Antibody variants against a bacterial KTSC domain-containing protein

Our target is a bacterial KTSC domain-containing protein, or possibly a single domain of it. The site we are looking at spans helices, strands and the loops between them.

Here is the target: MERQPVNSTNLISVGYDEDSSTLEVEFKTGVYRYYNVPAFEYERLMAANSHGVYFNANIRDNYPSERA

And here is the starting antibody Fv: VH: EVQLVQSGAEVKKPGESLKISCKGSGYTFAYYAIGWVRQMPGKGLEWMGIIEPYNSKTRYSPSFQGQVTISADKSITTAYLQWSSLKASDTAMYYCARASMSHSNILAYWGQGTLVTVSS VL: DIVMTQTPLSSPVTLGQPASISCRSSQSLVITNGNTWLSWLQQRPGQPPRLLIYKASNRFSGVPDRFSGSGAGTDFTLKISRVEAEDVGVYYCMQSLQLPTTFGGGTKVEIK

Predicted structure:
């Protein structure tokens, strides 16, 4: 999955595969996959003023995830 | 208040087509997935499939792939379940359910159900 | 597919007494970072299902505190601390870890 760099303290890059509904987030500590993420959630994340704040509030604990 | 209101009960004959509806209100319809669940008389719950209205993406349970069509019309905030040719074995209660925004697979809000009876 | 197995099939209880319902999944409903993707539904006679518990132990809005969920991994329990007449119905566990979403076979709670 192709990831885009983001301007964030904790998030390095973010990718999304619409076919699998999988969000992939690169952190300084590793890459994580978030499953069953609807396309609208990804669009909100990428449009947010702070990617890190949005991610922590809306995504981090709300979707099944694993280290990639 | 989130509400899902389904179309009324249907009595059909084998071979007829059918499209039942689920109208959502009290929330931004496009942002939440709608799932369909079958309950055969006296039986448990079976997940049929799901649609994301935002992009019209559907996923079907393998048991229902090719058996039904799930669709949505954002302009009237309505999801649909349809059969091209009903069978007597399609006699069941059909529920729509909205997923949580934060939990796309958690079916948090449920419609009242649509009873479909297919008999000669 | 993740298979969900519920016991017992039927749980006759005396009003005011506790009830306990078990659910087991064929694989862990926890992946990395600790969230548990198990929910409980209640279906009263003649009514649609209603979400009671999500993420194994969180009560959904409007659910009385006599309902509680516990468990992690593959073994989960729904408890009703004091059964009331309105609690009669069928209870289902549901996994939301992966598609297809799957349900347990149901446990009927009834007053004896």
């Amino acid at each position: 999955m192709e990831r885009q760099p983001v301007n964030s303290t904790n998030l390095i890059s973010v990718g999304y595969d619409e076919d699998s509904s999988t969000l992939e987030v690169e952190f300084k500590t590793g890459v994580y996959r978030y499953y069953n993420v609807p396309a609208f959630e990804y669009e909100r994340l990428m449009a947010a003023n702070s990617h890190g704040v949005y991610f922590n509030a809306n995504i981090r604990d709300n979707y099944p995830s694993e280290r990639a | 208040e989130v509400q899902l209101v389904q179309s009324g009960a249907e009595v059909k004959k084998p071979g007829e087509s059918l499209k039942i509806s689920c109208k959502g209100s009290g929330y931004t319809f496009a942002y939440y997935a709608i799932g369909w669940v079958r309950q055969m008389p006296g039986k448990g719950l079976e997940w049929m499939g799901i649609i994301e209205p935002y992009n019209s993406k559907t996923r079907y349970s393998p048991s229902f792939q090719g058996q039904v069509t799930i669709s949505a019309d954002k302009s009237i905030t309505t999801a649909y379940l349809q059969w091209s040719s009903l069978k007597a074995s399609d006699t069941a209660m059909y529920y729509c359910a909205r997923a949580s925004m934060s939990h796309s697979n958690i079916l948090a809000y449920w419609g009242q159900g649509t009873l479909v009876t297919v008999s000669s | 597919d993740i298979v969900m197995t519920q016991t017992p099939l039927s749980s006759p209880v005396t009003l005011g007494q506790p009830a306990s319902i078990s659910c087991r999944s064929s694989q862990s409903l926890v992946i990395t970072n600790g969230n548990t993707w198990l929910s409980w539904l209640q279906q009263r006679p003649g009514q649609p299902p209603r979400l009671l518990i999500y993420k194994a132990s969180n009560r959904f809005s409007g659910v009385p505190d006599r309902f509680s969920g516990s468990g992690a991994g593959t073994d989960f329990t729904l408890k009703i601390s004091r059964v009331e007449a309105e609690d009669v119905g069928v209870y289902y566990c549901m996994q939301s870890l992966q598609l297809p979403t799957t349900f347990g076979g149901g446990t009927k709670v009834e007053i004896k």

Nothing here comes from measurement: structures and outcomes are all predicted. Numbering runs sequentially along each chain. Each round mutates the baseline, our best design so far, beginning with an antibody that has no reliable placement on the target.

1. We mutate light-chain Ile31 to Val, in CDR-L1, and predicted binding trails that of the baseline. Valine keeps the branched, hydrophobic character but is one carbon smaller. Neither version docks convincingly, so contacts cannot explain the loss. We keep Ile31.

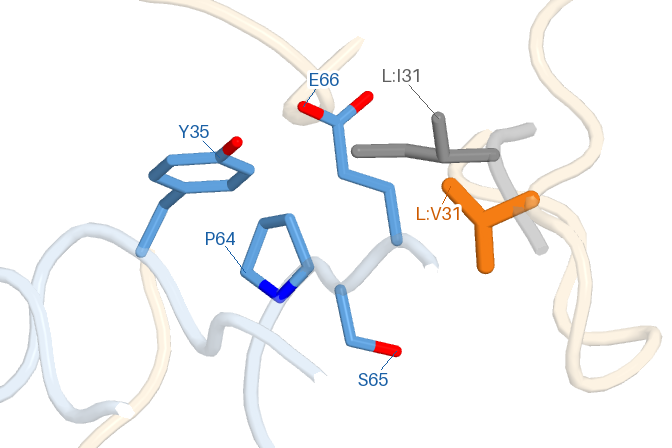
Light-chain Ile31 to Val, with the old side chain in gray, the new in orange, and target Tyr35, Pro64, Ser65 and Glu66 in blue. Only one of the repeated predictions is pictured each time, with dashes for its possible hydrogen bonds; the text counts only contacts that most of the models share.

2. Introduced into the same loop, light-chain Trp37 to Gln compromises the computed affinity. A broad aromatic ring gives way to a flexible, polar amide. That might cost packing surface, but both placements are too uncertain to tell. Trp37 stays.

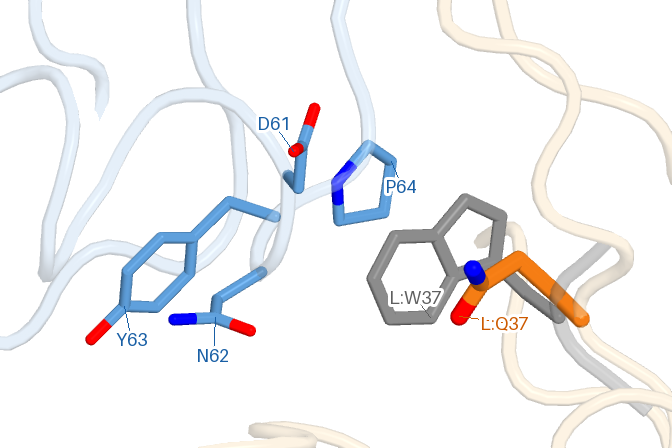
Light-chain Trp37 to Gln, with target Asp61, Asn62, Tyr63 and Pro64.

3. Relative to the baseline, heavy-chain Ala33 to Tyr, in CDR-H1, makes the antibody a better predicted binder. Now we have a complex we can interpret. The tyrosine lies against target Asn36 and Pro38 and hydrogen-bonds to the Asn36 backbone. Its ring and hydroxyl probably anchor this target loop as alanine's methyl group cannot. This becomes the baseline.

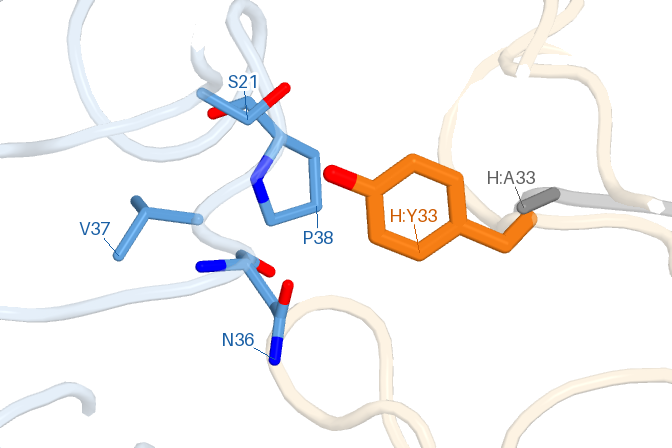
Heavy-chain Ala33 to Tyr, with target Ser21, Asn36, Val37 and Pro38.

4. Modelled affinity following light-chain Thr32 to Ser, in CDR-L1, turns out essentially unchanged. Threonine rests against target Tyr32, whereas serine only grazes target Ser65. Light-chain Leu97 also loses its packing against target Pro64. Apparently neither lost contact contributes much here, and we retain Thr32.

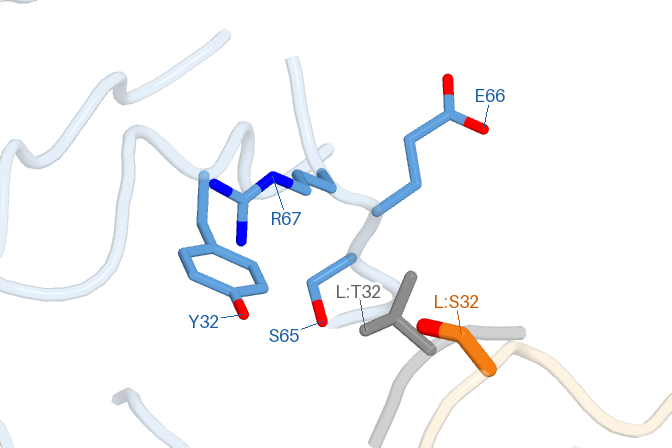
Light-chain Thr32 to Ser, with target Tyr32, Ser65, Glu66 and Arg67.

5. Following heavy-chain Tyr33 to Ala together with light-chain Leu97 to Val, the antibody is expected to bind far more weakly. In the baseline, the tyrosine holds target Asn36 and Pro38, and the leucine, in CDR-L3, meets target Pro64. The variant has no dependable placement. Round 3 makes losing the tyrosine the likely cause, though valine may contribute. We keep neither mutation.

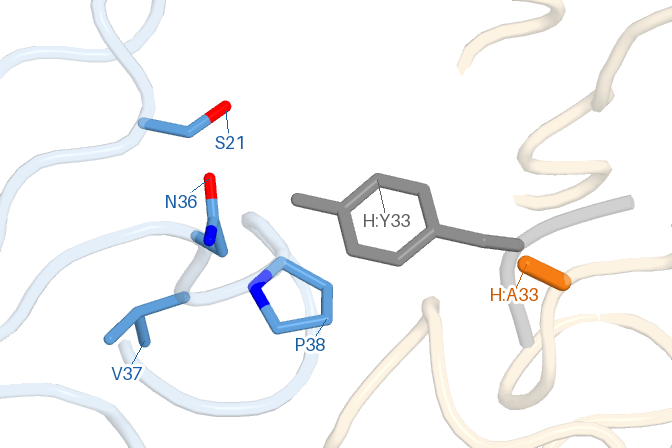
Heavy-chain Tyr33 to Ala, with target Ser21, Asn36, Val37 and Pro38.

6. With heavy-chain His103 to Ser and light-chain Trp37 to Ala, predicted binding falls behind the baseline. The histidine, in CDR-H3, sits against target Glu41 and Tyr63 and hydrogen-bonds to Tyr63 through its own backbone. The tryptophan covers target Asn62, Tyr63 and Pro64. Without both rings, the binding geometry is uncertain. A cost from losing tryptophan would fit round 2, but we cannot separate the effects. The baseline stands.

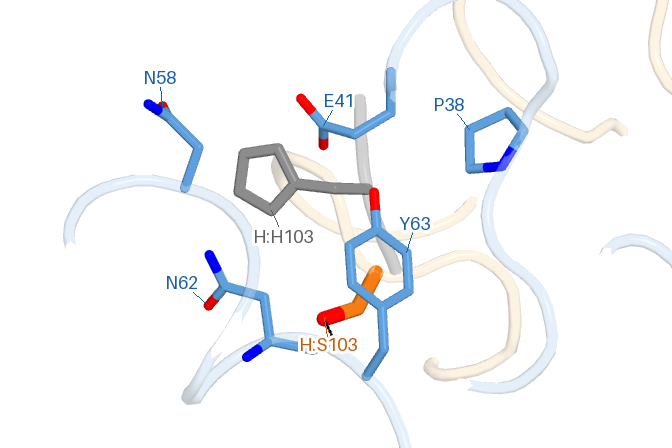
Heavy-chain His103 to Ser, with target Pro38, Glu41, Asn62 and Tyr63.

7. Introduced together, heavy-chain Tyr54 to Lys and light-chain Thr32 to His severely compromise the computed affinity. The tyrosine, in CDR-H2, lies across target Ala39, Phe40 and Glu43 and hydrogen-bonds to Glu43, while the threonine touches target Tyr32. The variant cannot be placed with confidence. Lysine may cover that helix poorly, even with a glutamate nearby, or histidine may be awkward in CDR-L1. Both are dropped.

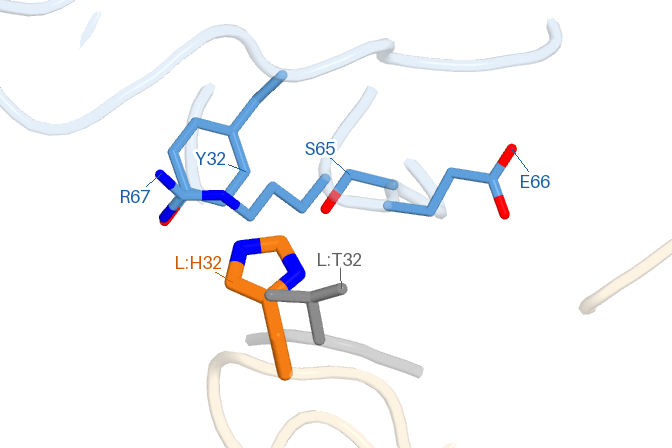
Light-chain Thr32 to His, with target Tyr32, Ser65, Glu66 and Arg67.

8. Relative to the baseline, light-chain Thr32 to Leu plus light-chain Asn33 to Asp gives a roughly equivalent predicted binder. Position 32 leaves target Tyr32 and just brushes Ser65, Glu66 and Arg67. Position 33 trades a hydrogen bond to the target Arg60 backbone for one to the Ser65 backbone, and packs there too. This looks like an even exchange, and the baseline holds.

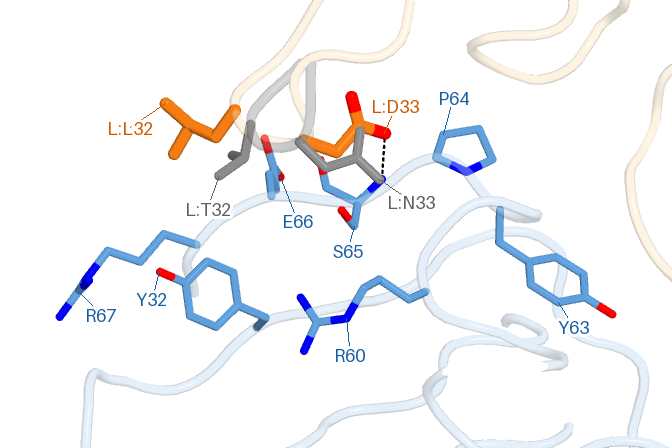
Light-chain Thr32 to Leu and Asn33 to Asp, with target Tyr32, Arg60 and Tyr63 through Arg67.

9. Modelled affinity following heavy-chain Met101 to Glu and heavy-chain His103 to Gly, both in CDR-H3, turns out higher. Methionine has no consistent target contact, while histidine engages target Glu41 and Tyr63. Both replacements merely skim target Asn62, so the contacts do not explain the gain. Perhaps the loop adopts a more comfortable shape, but neither mutation can take the credit alone. Both enter the baseline.

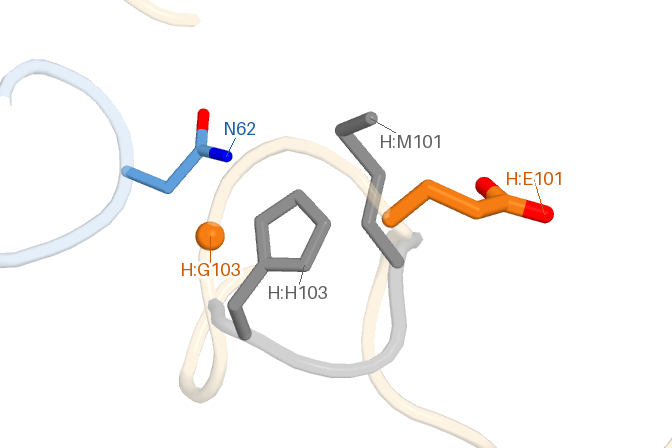
Heavy-chain Met101 to Glu and His103 to Gly, with target Asn62 and the old binder overlaid on the new pose.

10. Following heavy-chain Asn105 to Arg, also in CDR-H3, the antibody is expected to bind much more weakly. The compact asparagine nestles against target Asn36, and with arginine no clear docking emerges. A long, charged side chain may simply not fit beside the target loop that heavy-chain Tyr33 also holds. Asn105 stays.

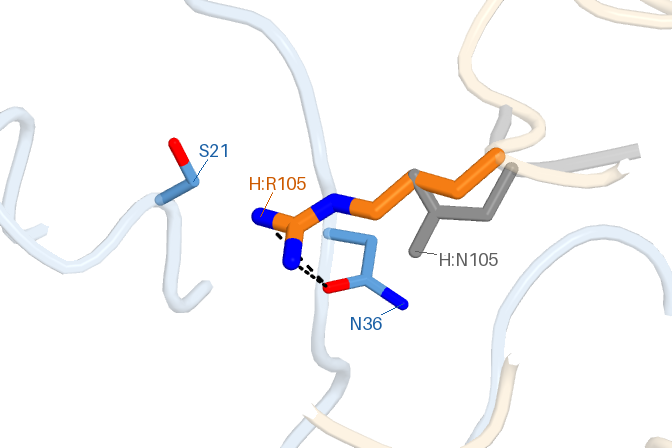
Heavy-chain Asn105 to Arg, with target Ser21 and Asn36.

11. With heavy-chain Glu52 to Phe and light-chain Trp37 to Phe, predicted binding trails the baseline by a wide margin. The glutamate, in CDR-H2, contacts target Pro38 and Ala39 and hydrogen-bonds to the backbone of Ala39 and Phe40. A carboxylate suits the exposed amides at the start of a helix, and phenylalanine cannot replace those bonds. In the light chain, a smaller ring may cover target Asn62 through Pro64 less well. Either could explain why the placement becomes unreliable, and we discard both.

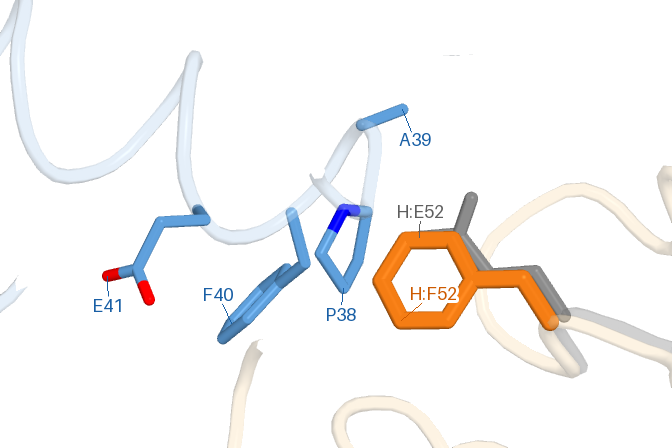
Heavy-chain Glu52 to Phe, overlaid on the earlier design's pose, with target Pro38, Ala39, Phe40 and Glu41.

12. Introduced into CDR-L1, light-chain Ile31 to Asp greatly improves the computed affinity. Isoleucine simply leans on target Ser65 and Glu66. Aspartate packs against Ser65 and hydrogen-bonds to both its backbone and its side chain. Light-chain Thr32 also gains bonds to that backbone, and heavy-chain Asn105 gains one to target Asn36. This polar network seems to outweigh the packing lost between heavy-chain Lys57 and target Asp19, and between light-chain Leu97 and target Pro64. We carry Asp31 forward.

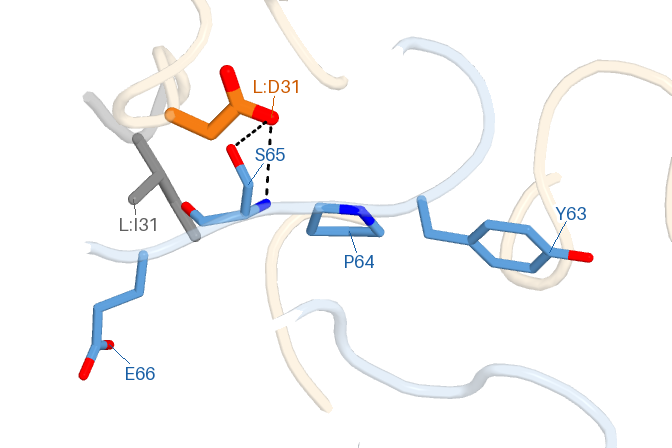
Light-chain Ile31 to Asp, with target Tyr63, Pro64, Ser65 and Glu66.

13. Relative to this baseline, light-chain Leu97 to Val makes a roughly equivalent predicted binder. Either side chain only grazes target Pro64, which may be why shortening it matters little. The hydrogen bond from heavy-chain Asn105 to target Asn36 disappears without evident cost. We keep Leu97.

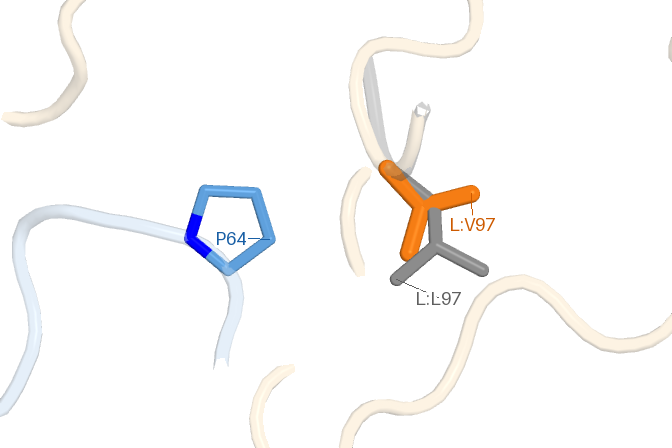
Light-chain Leu97 to Val, with target Pro64.

14. Modelled affinity following light-chain Leu97 to Ile turns out about the same. Like leucine, isoleucine scarcely reaches target Pro64, and the heavy-chain Asn105 bond to target Asn36 is again lost. The position appears peripheral and tolerant of similar aliphatic side chains. The baseline is unchanged.

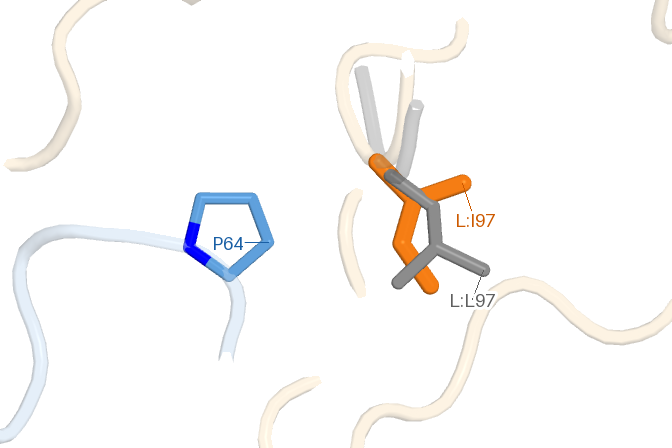
Light-chain Leu97 to Ile, with target Pro64.

15. Following light-chain Asp31 to Glu, the antibody is expected to bind more weakly. Glutamate still hydrogen-bonds to the backbone and side chain of target Ser65, but its packing shifts to Pro64, and light-chain Thr32 loses its bonds to the Ser65 backbone. Heavy-chain Lys57 also stops packing against target Glu18, while heavy-chain Arg59 gains a bond to target Asn36. The charge is the same, so the extra methylene probably nudges CDR-L1 out of register. Asp31 stays.

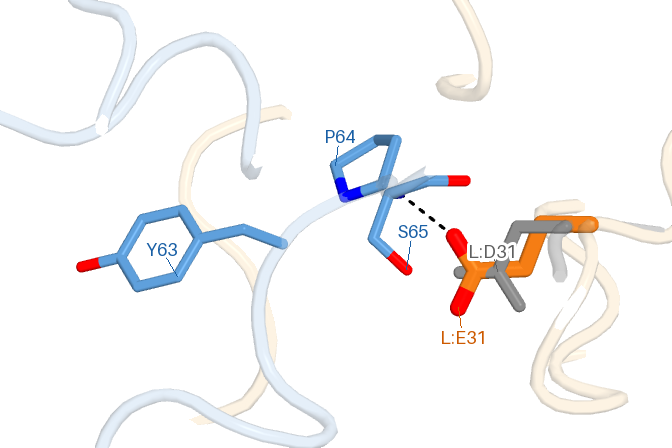
Light-chain Asp31 to Glu, with target Tyr63, Pro64 and Ser65.

Our best design is therefore the one from round 12, predicted to bind far better than the start. It carries heavy-chain Ala33 to Tyr, Met101 to Glu and His103 to Gly, along with light-chain Ile31 to Asp.

Here is its sequence: VH: EVQLVQSGAEVKKPGESLKISCKGSGYTFAYYYIGWVRQMPGKGLEWMGIIEPYNSKTRYSPSFQGQVTISADKSITTAYLQWSSLKASDTAMYYCARASESGSNILAYWGQGTLVTVSS VL: DIVMTQTPLSSPVTLGQPASISCRSSQSLVDTNGNTWLSWLQQRPGQPPRLLIYKASNRFSGVPDRFSGSGAGTDFTLKISRVEAEDVGVYYCMQSLQLPTTFGGGTKVEIK

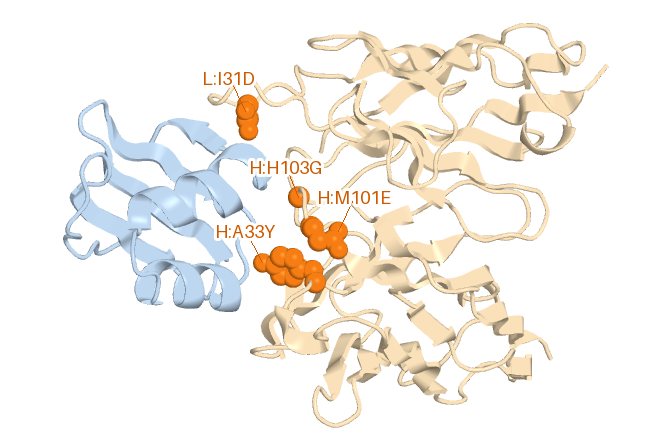
The whole final complex, with the target in pale blue, the antibody in pale orange, and side chains that differ from the start as orange spheres.

So what does this target want? Along target Asn36 through Glu43, the predictions favor heavy-chain residues that combine packing with hydrogen bonds: tyrosine at 33 and a compact asparagine at 105. Heavy-chain Glu52 at the start of the helix and Tyr54 along it also look worth preserving, though each is changed only alongside another mutation. Heavy-chain Glu101 and Gly103 are favored as a pair, for unclear reasons.

Along target Asp61 through Glu66, the predictions favor a broad tryptophan at light-chain 37 and a short aspartate at light-chain 31, bonded to target Ser65. Light-chain 97 accepts similar aliphatic residues. Light-chain 32 tolerates serine before Asp31 arrives, but its later hydrogen bonds call for caution.

The predictions argue against shrinking the aromatic anchors, putting arginine at heavy-chain 105, or giving light-chain 31 a hydrophobic side chain or a longer acid. At that position, length appears to matter as well as polarity.